The target is Oxidation resistance protein 1.

Target sequence: FSLCRHVCRIATLHESFSSQVFGALTSCSLHVSDHFYGTGESLLFRFTPRFQCFNWTGDNLYFIKGNNESLAIGAGDGKFGLWLDGDLYQGRTQSCSTYSNEPLAPREDFVVKTLECWAFI

Starting nanobody, numbered sequentially along the chain: QVQLVESGGGLVQAGGTLKLSCAASGSISSIEEMAWYRQAPGKQRELVASIDRDGSTYYADSVKGRFTISKDNAENTLYLRMNSLKPEDTAVYYCKAANSYGYYFEEYWGQGTQVTVSS

Computed backbone of the complex, before any changes:
Amino acid sequence: FSLCRHVCRIATLHESFSSQVFGALTSCSLHVSDHFYGTGESLLFRFTPRFQCFNWTGDNLYFIKGNNESLAIGAGDGKFGLWLDGDLYQGRTQSCSTYSNEPLAPREDFVVKTLECWAFI
Amino acid sequence: QVQLVESGGGLVQAGGTLKLSCAASGSISSIEEMAWYRQAPGKQRELVASIDRDGSTYYADSVKGRFTISKDNAENTLYLRMNSLKPEDTAVYYCKAANSYGYYFEEYWGQGTQVTVSS
């Protein structure tokens, strides 16, 4: 999981023959924690149906929480903006109050085809 | 499963001090973060201050240096000490508690306590 330290770009292969590209820009390196961390210099993004970024709303500080069981980015109103299981195989995306995002994928539950992580220098 | 009850609000002169309390009860062992929000008439509710399980704190720019959030884990009580109060601090103040559990995220809100700062 060290490849997910700065930016988590998620691409999924959908059974409808189209790749869905979405993810998050984080303010700091991803690490294991038992609580939320990070800063509002972060966002969620998607490319489908068109490129959109969802910036911090100021409503809460639920930026990043990650451990061996899951990774969550954005939360609120009983939902996560972007959630991945510990194997980085299954995920969920919903609107959340941290970013006031739309769901990042056409279905709330998705399967990860490719996960790319990028670092900023 | 978490109940939050705020107290300590009231009427105070500008420049004055108040201390708000929020008593938490119920299934509180898993609470990861507690916070104070406020809502003035005609405005959206805004985050004032928060404190996590490790004691890390956040303050909105409008209250930094004047307000102090703290919690007493033995009493399960969240506090907000408000110094140098201004008329613009007039609002209903709400306590919130949050936790996450797997893919569940839970938030609990108190009913609020009125703070009125007169000139």
């Amino acid at each position: 999981f060290s490849l997910c330290r700065h930016v988590c770009r998620i691409a999924t292969l959908h059974e409808s023959f189209s790749s869905q590209v979405f993810g998050a820009l984080t303010s700091c390196s991803l690490h294991v924690s038992d609580h939320f961390y990070g800063t509002g210099e972060s966002l969620l993004f998607r490319f489908t149906p068109r490129f959109q970024c969802f910036n911090w709303t100021g409503d809460n500080l639920y930026f990043i929480k990650g451990n061996n069981e899951s990774l969550a980015i954005g939360a609120g109103d009983g939902k996560f903006g972007l959630w991945l299981d510990g194997d980085l195989y299954q995920g969920r995306t919903q609107s959340c109050s941290t970013y006031s995002n739309e769901p990042l994928a056409p279905r709330e539950d998705f399967v990860v085809k490719t996960l790319e992580c990028w670092a900023f220098i | 499963q978490v109940q939050l009850v705020e107290s300590g609000g009231g009427l105070v002169q500008a420049g004055g001090t108040l201390k708000l309390s929020c008593a938490a009860s119920g299934s509180i062992s898993s609470i990861e973060e507690m916070a104070w929000y406020r809502q003035a008439p005609g405005k959206q509710r805004e985050l004032v201050a928060s404190i996590d399980r490790d004691g890390s704190t956040y303050y909105a720019d409008s209250v930094k240096g004047r307000f102090t959030i703290s919690k007493d884990n033995a009493e399960n009580t969240l506090y907000l000490r408000m110094n140098s109060l201004k008329p613009e601090d007039t609002a209903v103040y709400y306590c919130k508690a949050a936790n996450s559990y797997g893919y569940y995220f839970e938030e609990y809100w108190g009913q609020g306590t009125q703070v009125t700062v007169s000139s």

All structures and binding effects described here are model predictions, not experimental findings.

The first variant combines Glu33Ile in CDR1 with Ser100Arg in CDR3 and is expected to be a much weaker binder than the starting design. Glu33 hydrogen-bonds to the target's Tyr62, and Ser100 to its Lys65. Arginine could repel that lysine, but the variant cannot be placed reliably, so the cause is uncertain.

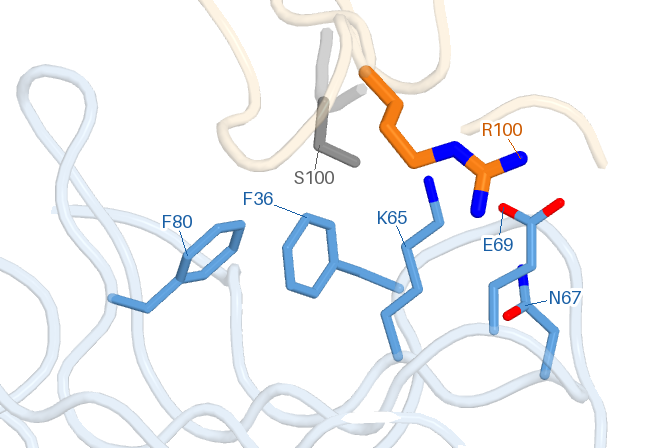
Ser100Arg near the target's Phe36, Lys65 and Phe80, with the old side chain gray, the new one orange and target residues blue. The close-ups each come from a single predicted structure, whose polar contacts are dashed; only those that persist from model to model count as bonds in the text.

With Asp54Gly in CDR2, predicted binding is essentially unchanged. The aspartate only grazes the target's His35, so glycine, which makes no lasting contact, gives up little. The starting sequence remains the working design.

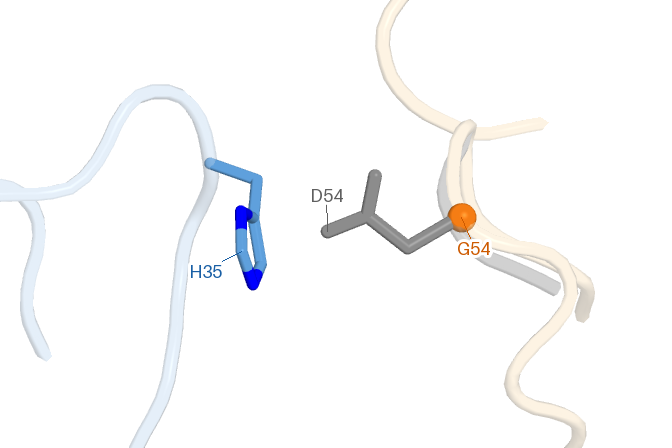
Asp54Gly beside the target's His35.

Glu33Gln is expected to make a stronger binder, and it becomes the working design. Glutamine loses the hydrogen bond to the target's Tyr62 and only brushes that residue and Leu61. However, the binder's Glu32 now rests against the target's Lys65, and its Asp52 and Asp54 against His35. Removing a charge may help these neighbors settle.

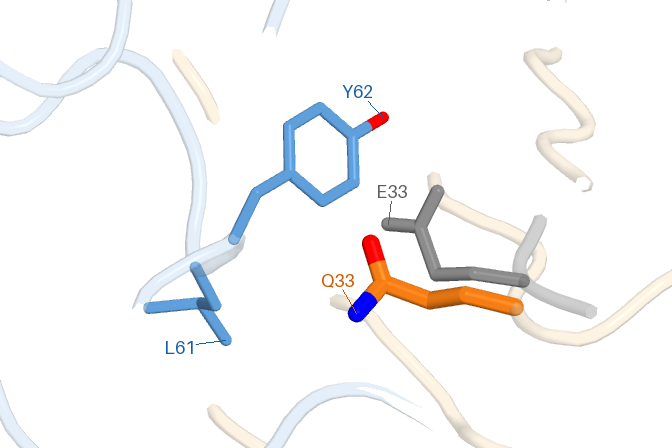
Glu33Gln with the target's Leu61 and Tyr62.

Lys96Phe with Gly102Met, both in CDR3, is expected to give a much weaker binder, with no dependable model of the complex. Phenylalanine cannot replace the lysine's hydrogen bond to the target's Tyr62. Gly102 bonds to the target's Trp83 through its backbone, an arrangement that may need glycine's flexibility.

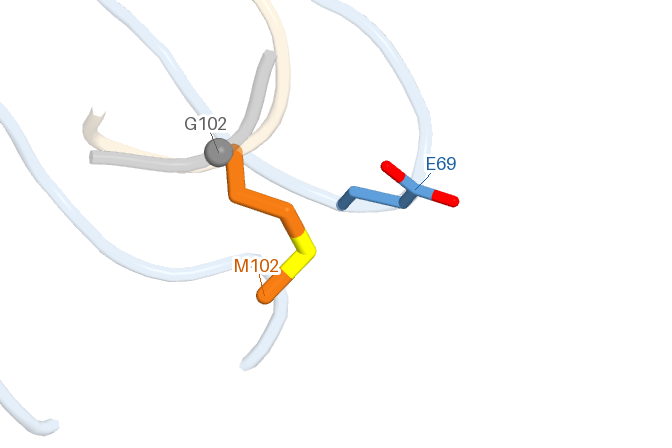
Gly102Met near the target's Glu69.

A variant carrying Gln33Val and Asp52Thr is expected to be a weaker binder. Valine sits against the target's Tyr62, but threonine gives up the aspartate's contact with His35. The binder's Arg53 also loses its salt bridge to the target's Asp34, suggesting that CDR2 has loosened.

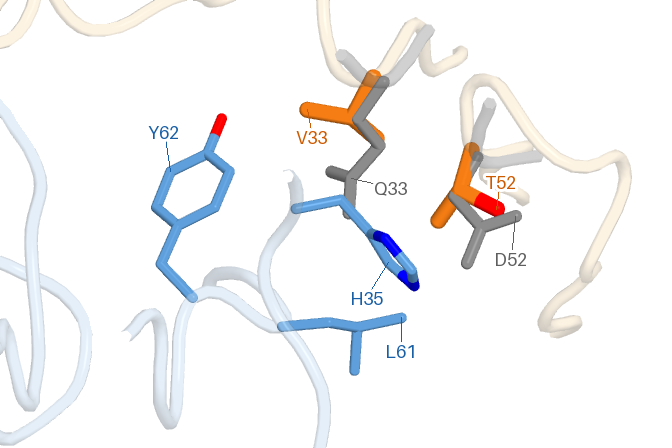
Asp52Thr and Gln33Val with the target's His35, Leu61 and Tyr62.

Ser50Thr in CDR2 and Tyr103Phe in CDR3 together weaken predicted binding. Threonine meets the target's Leu61 more fully than serine, and phenylalanine stays against its Trp83. The cost may lie elsewhere: the binder's Glu32 fits less closely against the target's Lys65, and the salt bridge from Arg53 to the target's Asp34 disappears.

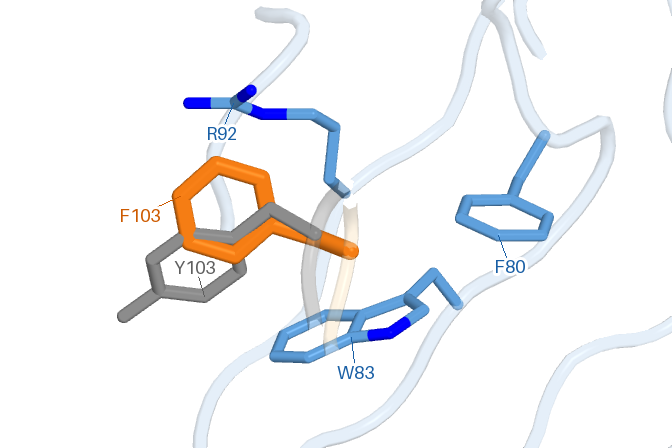
Tyr103Phe with the target's Phe80, Trp83 and Arg92.

Phe105Gln, in CDR3, is expected to produce a much weaker binder. The phenylalanine nestles among the target's Phe36, Tyr62, Ala75, Gly76, Gly78 and Phe80. Glutamine adds hydrogen bonds to the backbone of those glycines but loses Phe36 and Tyr62. Polar bonds appear to be a poor trade for a ring in this aromatic pocket.

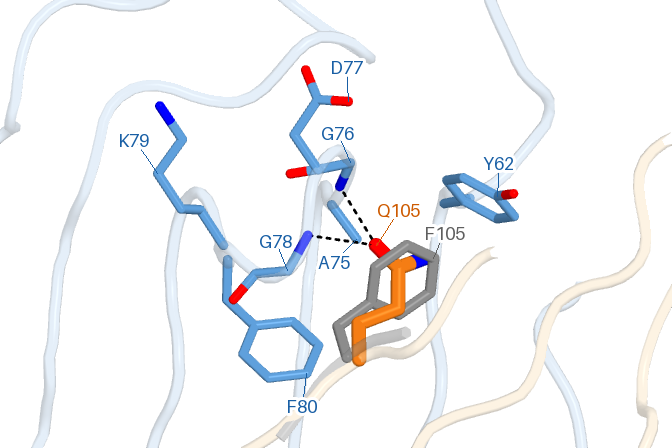
Phe105Gln among the target's Tyr62, Gly76, Gly78 and Phe80.

Pairing Ser100Glu with Glu107Leu in CDR3 is expected to yield a much weaker binder, and its position on the target is uncertain. Ser100 hydrogen-bonds to the target's Lys65, and Glu107 to its Tyr62 and the backbone of Asp77. Leucine removes a like charge near Asp77, but its side chain cannot form those bonds. Either substitution could be responsible.

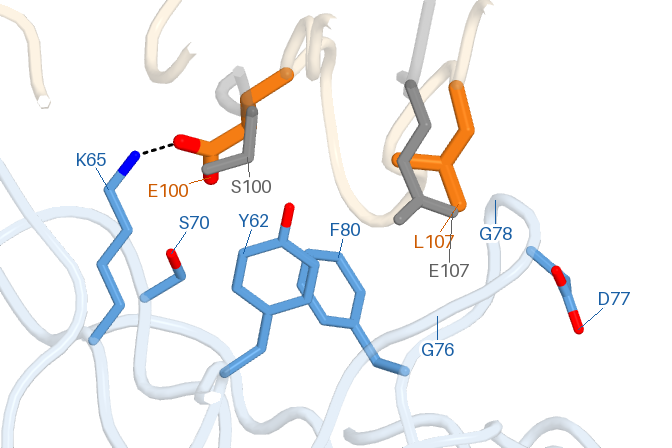
Glu107Leu and Ser100Glu with the target's Tyr62, Lys65 and Asp77.

The variant with Glu32Asp and Tyr103Glu is expected to be a stronger binder and is carried forward as the working design. The shorter acid in CDR1 keeps the salt bridge to the target's Lys65, while newly touching Phe36 and hydrogen-bonding to its backbone. Glu103 lies against the target's Trp83, as tyrosine did. The binder's Gln33 closes in on the target's Tyr62, and its Arg53 on Asp34 and His35, although framework Leu47 leaves the target's Leu61. The new contacts point toward Asp32, but neither substitution is tested alone.

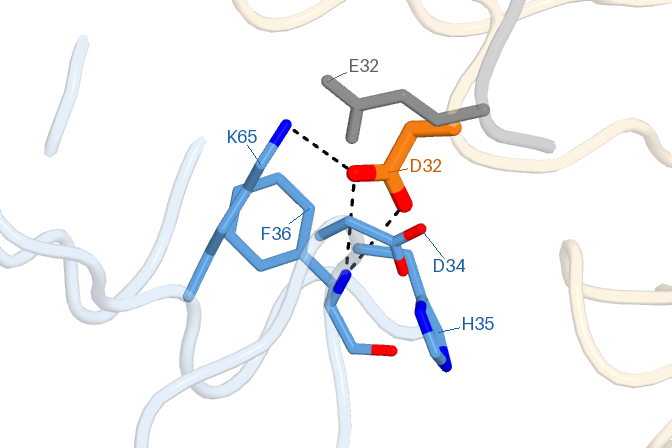
Glu32Asp with the target's Asp34, His35, Phe36 and Lys65.

Gln33Thr plus Glu103Pro is expected to make a weaker binder. The shorter threonine hardly reaches the target's Tyr62. Proline keeps the contact with its Trp83, but may constrain the CDR3 backbone unfavorably.

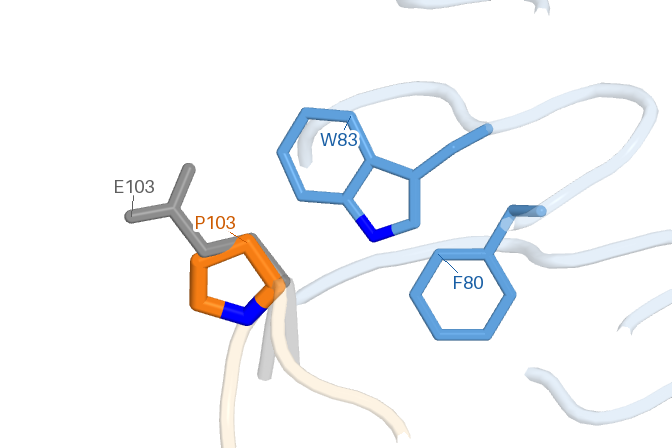
Glu103Pro with the target's Phe80 and Trp83.

Combining Ser50Thr with Glu103Ala leaves expected binding about the same, so the working design stands. Threonine, like serine, skims the target's Leu61, and even alanine reaches its Trp83. The binder's Asp32 loses the target's Phe36 while Ser100 picks it up. Position 103 evidently does not require an acid.

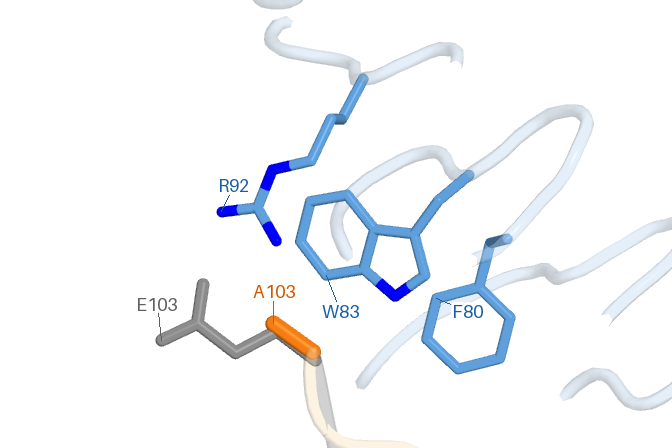
Glu103Ala with the target's Phe80, Trp83 and Arg92.

With Tyr58Ile and Glu107Tyr, the nanobody is expected to be a much weaker binder, and no reliable placement emerges. Isoleucine removes the CDR2 ring that lies against the target's Trp56 and Leu61. The bulky tyrosine may be unable to reproduce the glutamate's hydrogen bonds to the target's Tyr62 and Asp77.

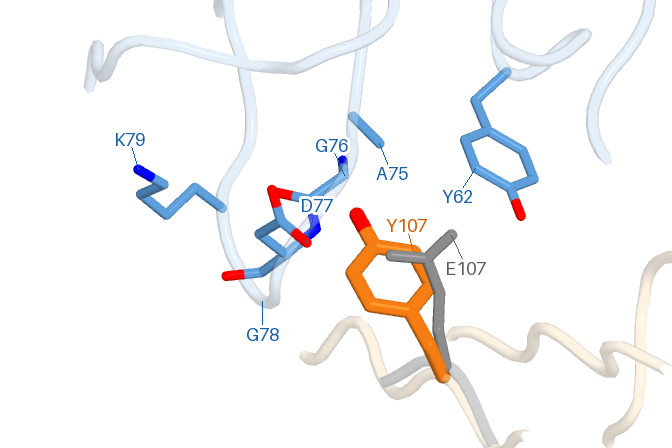
Glu107Tyr, overlaid on the earlier design's pose, near the target's Tyr62 and Asp77.

Asp32Asn with Tyr104Phe is also expected to be a much weaker binder. Neutral asparagine keeps the target's His35 but loses the Lys65 salt bridge and all contact with Phe36. The binder's Ser100 loses its backbone bond to Lys65, and Arg53 loosens against the target's Asp34 and His35. Either ring at CDR3 position 104 merely grazes the target's Phe80, making the missing charge the likelier cause.

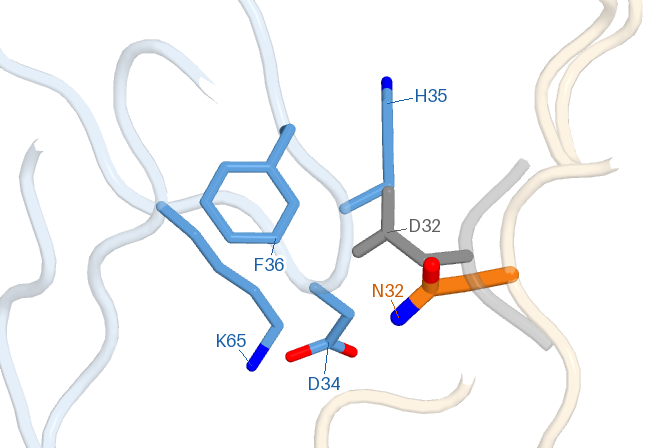
Asp32Asn with the target's Asp34, His35, Phe36 and Lys65.

Tyr104His makes no appreciable difference to predicted binding and is not kept. Histidine stays at the fringe of the target's Phe80, as tyrosine does, though the binder's Arg53 fits less closely against the target's Asp34.

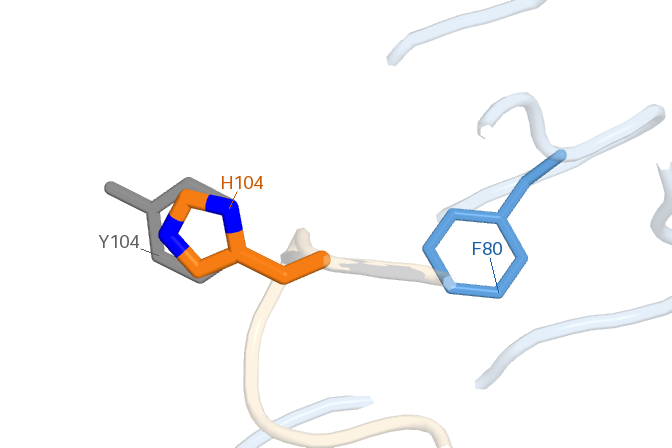
Tyr104His beside the target's Phe80.

A variant with Tyr58Phe and Glu103Met is expected to bind about as well as the working design, which stays in place. Phenylalanine preserves the contacts with the target's Trp56 and Leu61, suggesting that the hydroxyl is dispensable. Methionine touches the target's Trp83 and also reaches Arg92. The binder's Arg53 gains a hydrogen bond to the backbone of the target's Asp34, while Asp32 loses its own to Phe36.

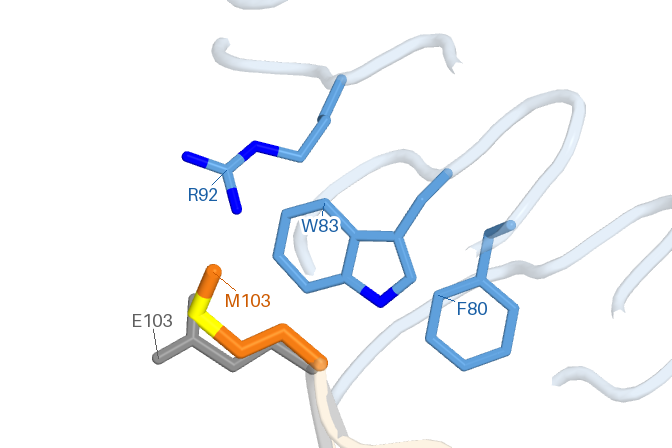
Glu103Met with the target's Phe80, Trp83 and Arg92.

Expected binding also holds steady with Tyr104Arg, which is not adopted. Arginine makes the same glancing contact with the target's Phe80, and the binder's Ser100 now touches the target's Phe36. This peripheral position seems to tolerate even a positive charge.

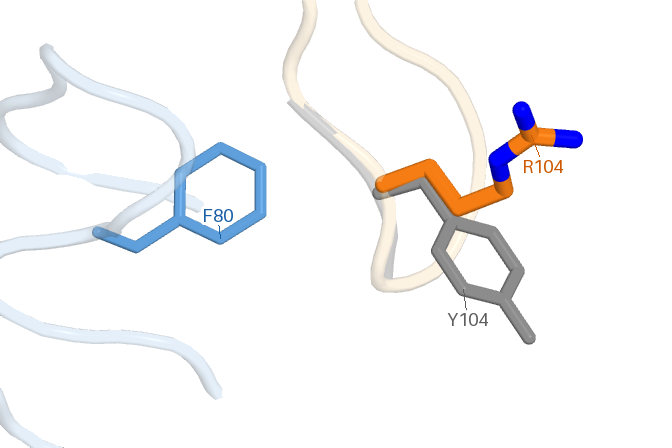
Tyr104Arg beside the target's Phe80.

Gln33Trp together with Ala98Phe in CDR3 is expected to give a much weaker binder. Both rings keep contact with the target's Tyr62, with tryptophan adding Leu61 and phenylalanine adding Phe36. Yet the binder's Asp32 loses the target's Phe36, and its Asp52 loses His35. The added bulk probably displaces these polar neighbors.

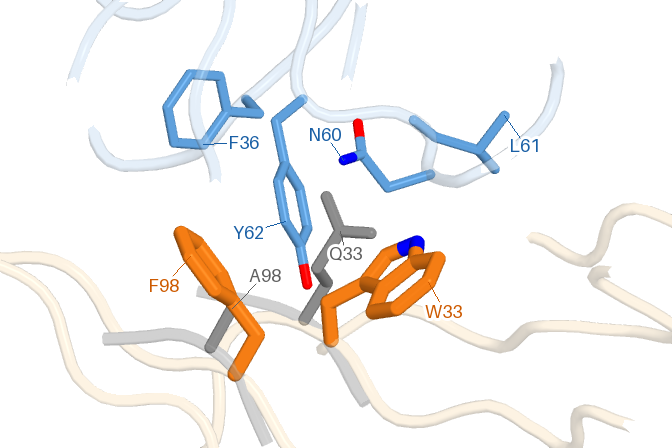
Gln33Trp and Ala98Phe with the target's Phe36, Leu61 and Tyr62.

Arg53Asn and Tyr58Gln, both in CDR2, are together expected to make a much weaker binder. Asparagine loses the arginine's salt bridge to the target's Asp34 and its contact with His35. Glutamine keeps the target's Leu61 but not Trp56. The binder's Asp32 also slips from the target's His35 and loses its hydrogen bond to Phe36, so the damage appears to spread into CDR1.

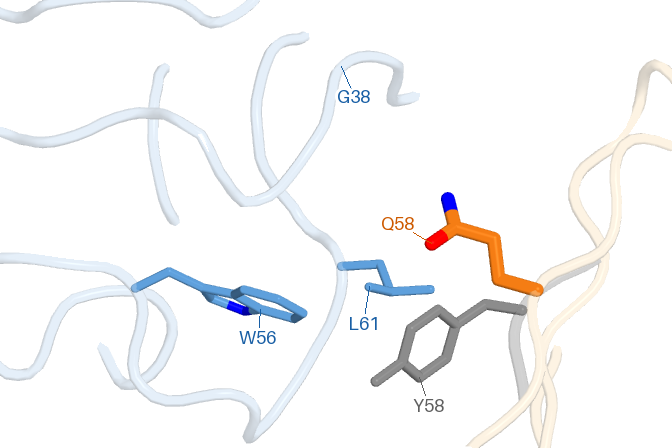
Tyr58Gln with the target's Trp56 and Leu61.

The best design overall carries Glu32Asp, Glu33Gln and Tyr103Glu. It has a confidently modeled interface and is expected to be a stronger binder than the starting nanobody.

Final sequence: QVQLVESGGGLVQAGGTLKLSCAASGSISSIDQMAWYRQAPGKQRELVASIDRDGSTYYADSVKGRFTISKDNAENTLYLRMNSLKPEDTAVYYCKAANSYGEYFEEYWGQGTQVTVSS

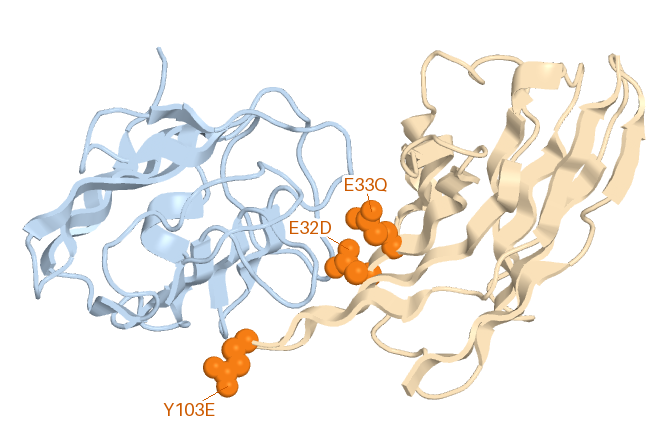
The final complex, with the target pale blue, the binder pale orange and side chains that differ from the start as orange spheres.

For this target, the predictions favor an aromatic ring at binder position 105, filling the pocket lined by the target's Phe36, Tyr62 and Phe80. Around the target's Tyr62, they favor neutral glutamine at 33 and keeping the small Ala98 and the hydrogen-bonding Lys96 and Glu107. They also favor a short acid at 32 facing the target's Lys65, arginine at 53 facing its Asp34, aspartate at 52 beside its His35, and tyrosine or phenylalanine at 58 against its Trp56 and Leu61. The binder's small Ser100 and Gly102, with their backbone hydrogen bonds, look worth keeping. Apart from the single substitutions at 33 and 105, these preferences rest on paired changes and are less certain.

Binder position 104 appears permissive, and 103 accepts glutamate, alanine or methionine. The predictions argue against making position 105 polar, removing the charges at 32 or 53, or crowding the target's Tyr62 with large rings, even when doing so creates new contacts.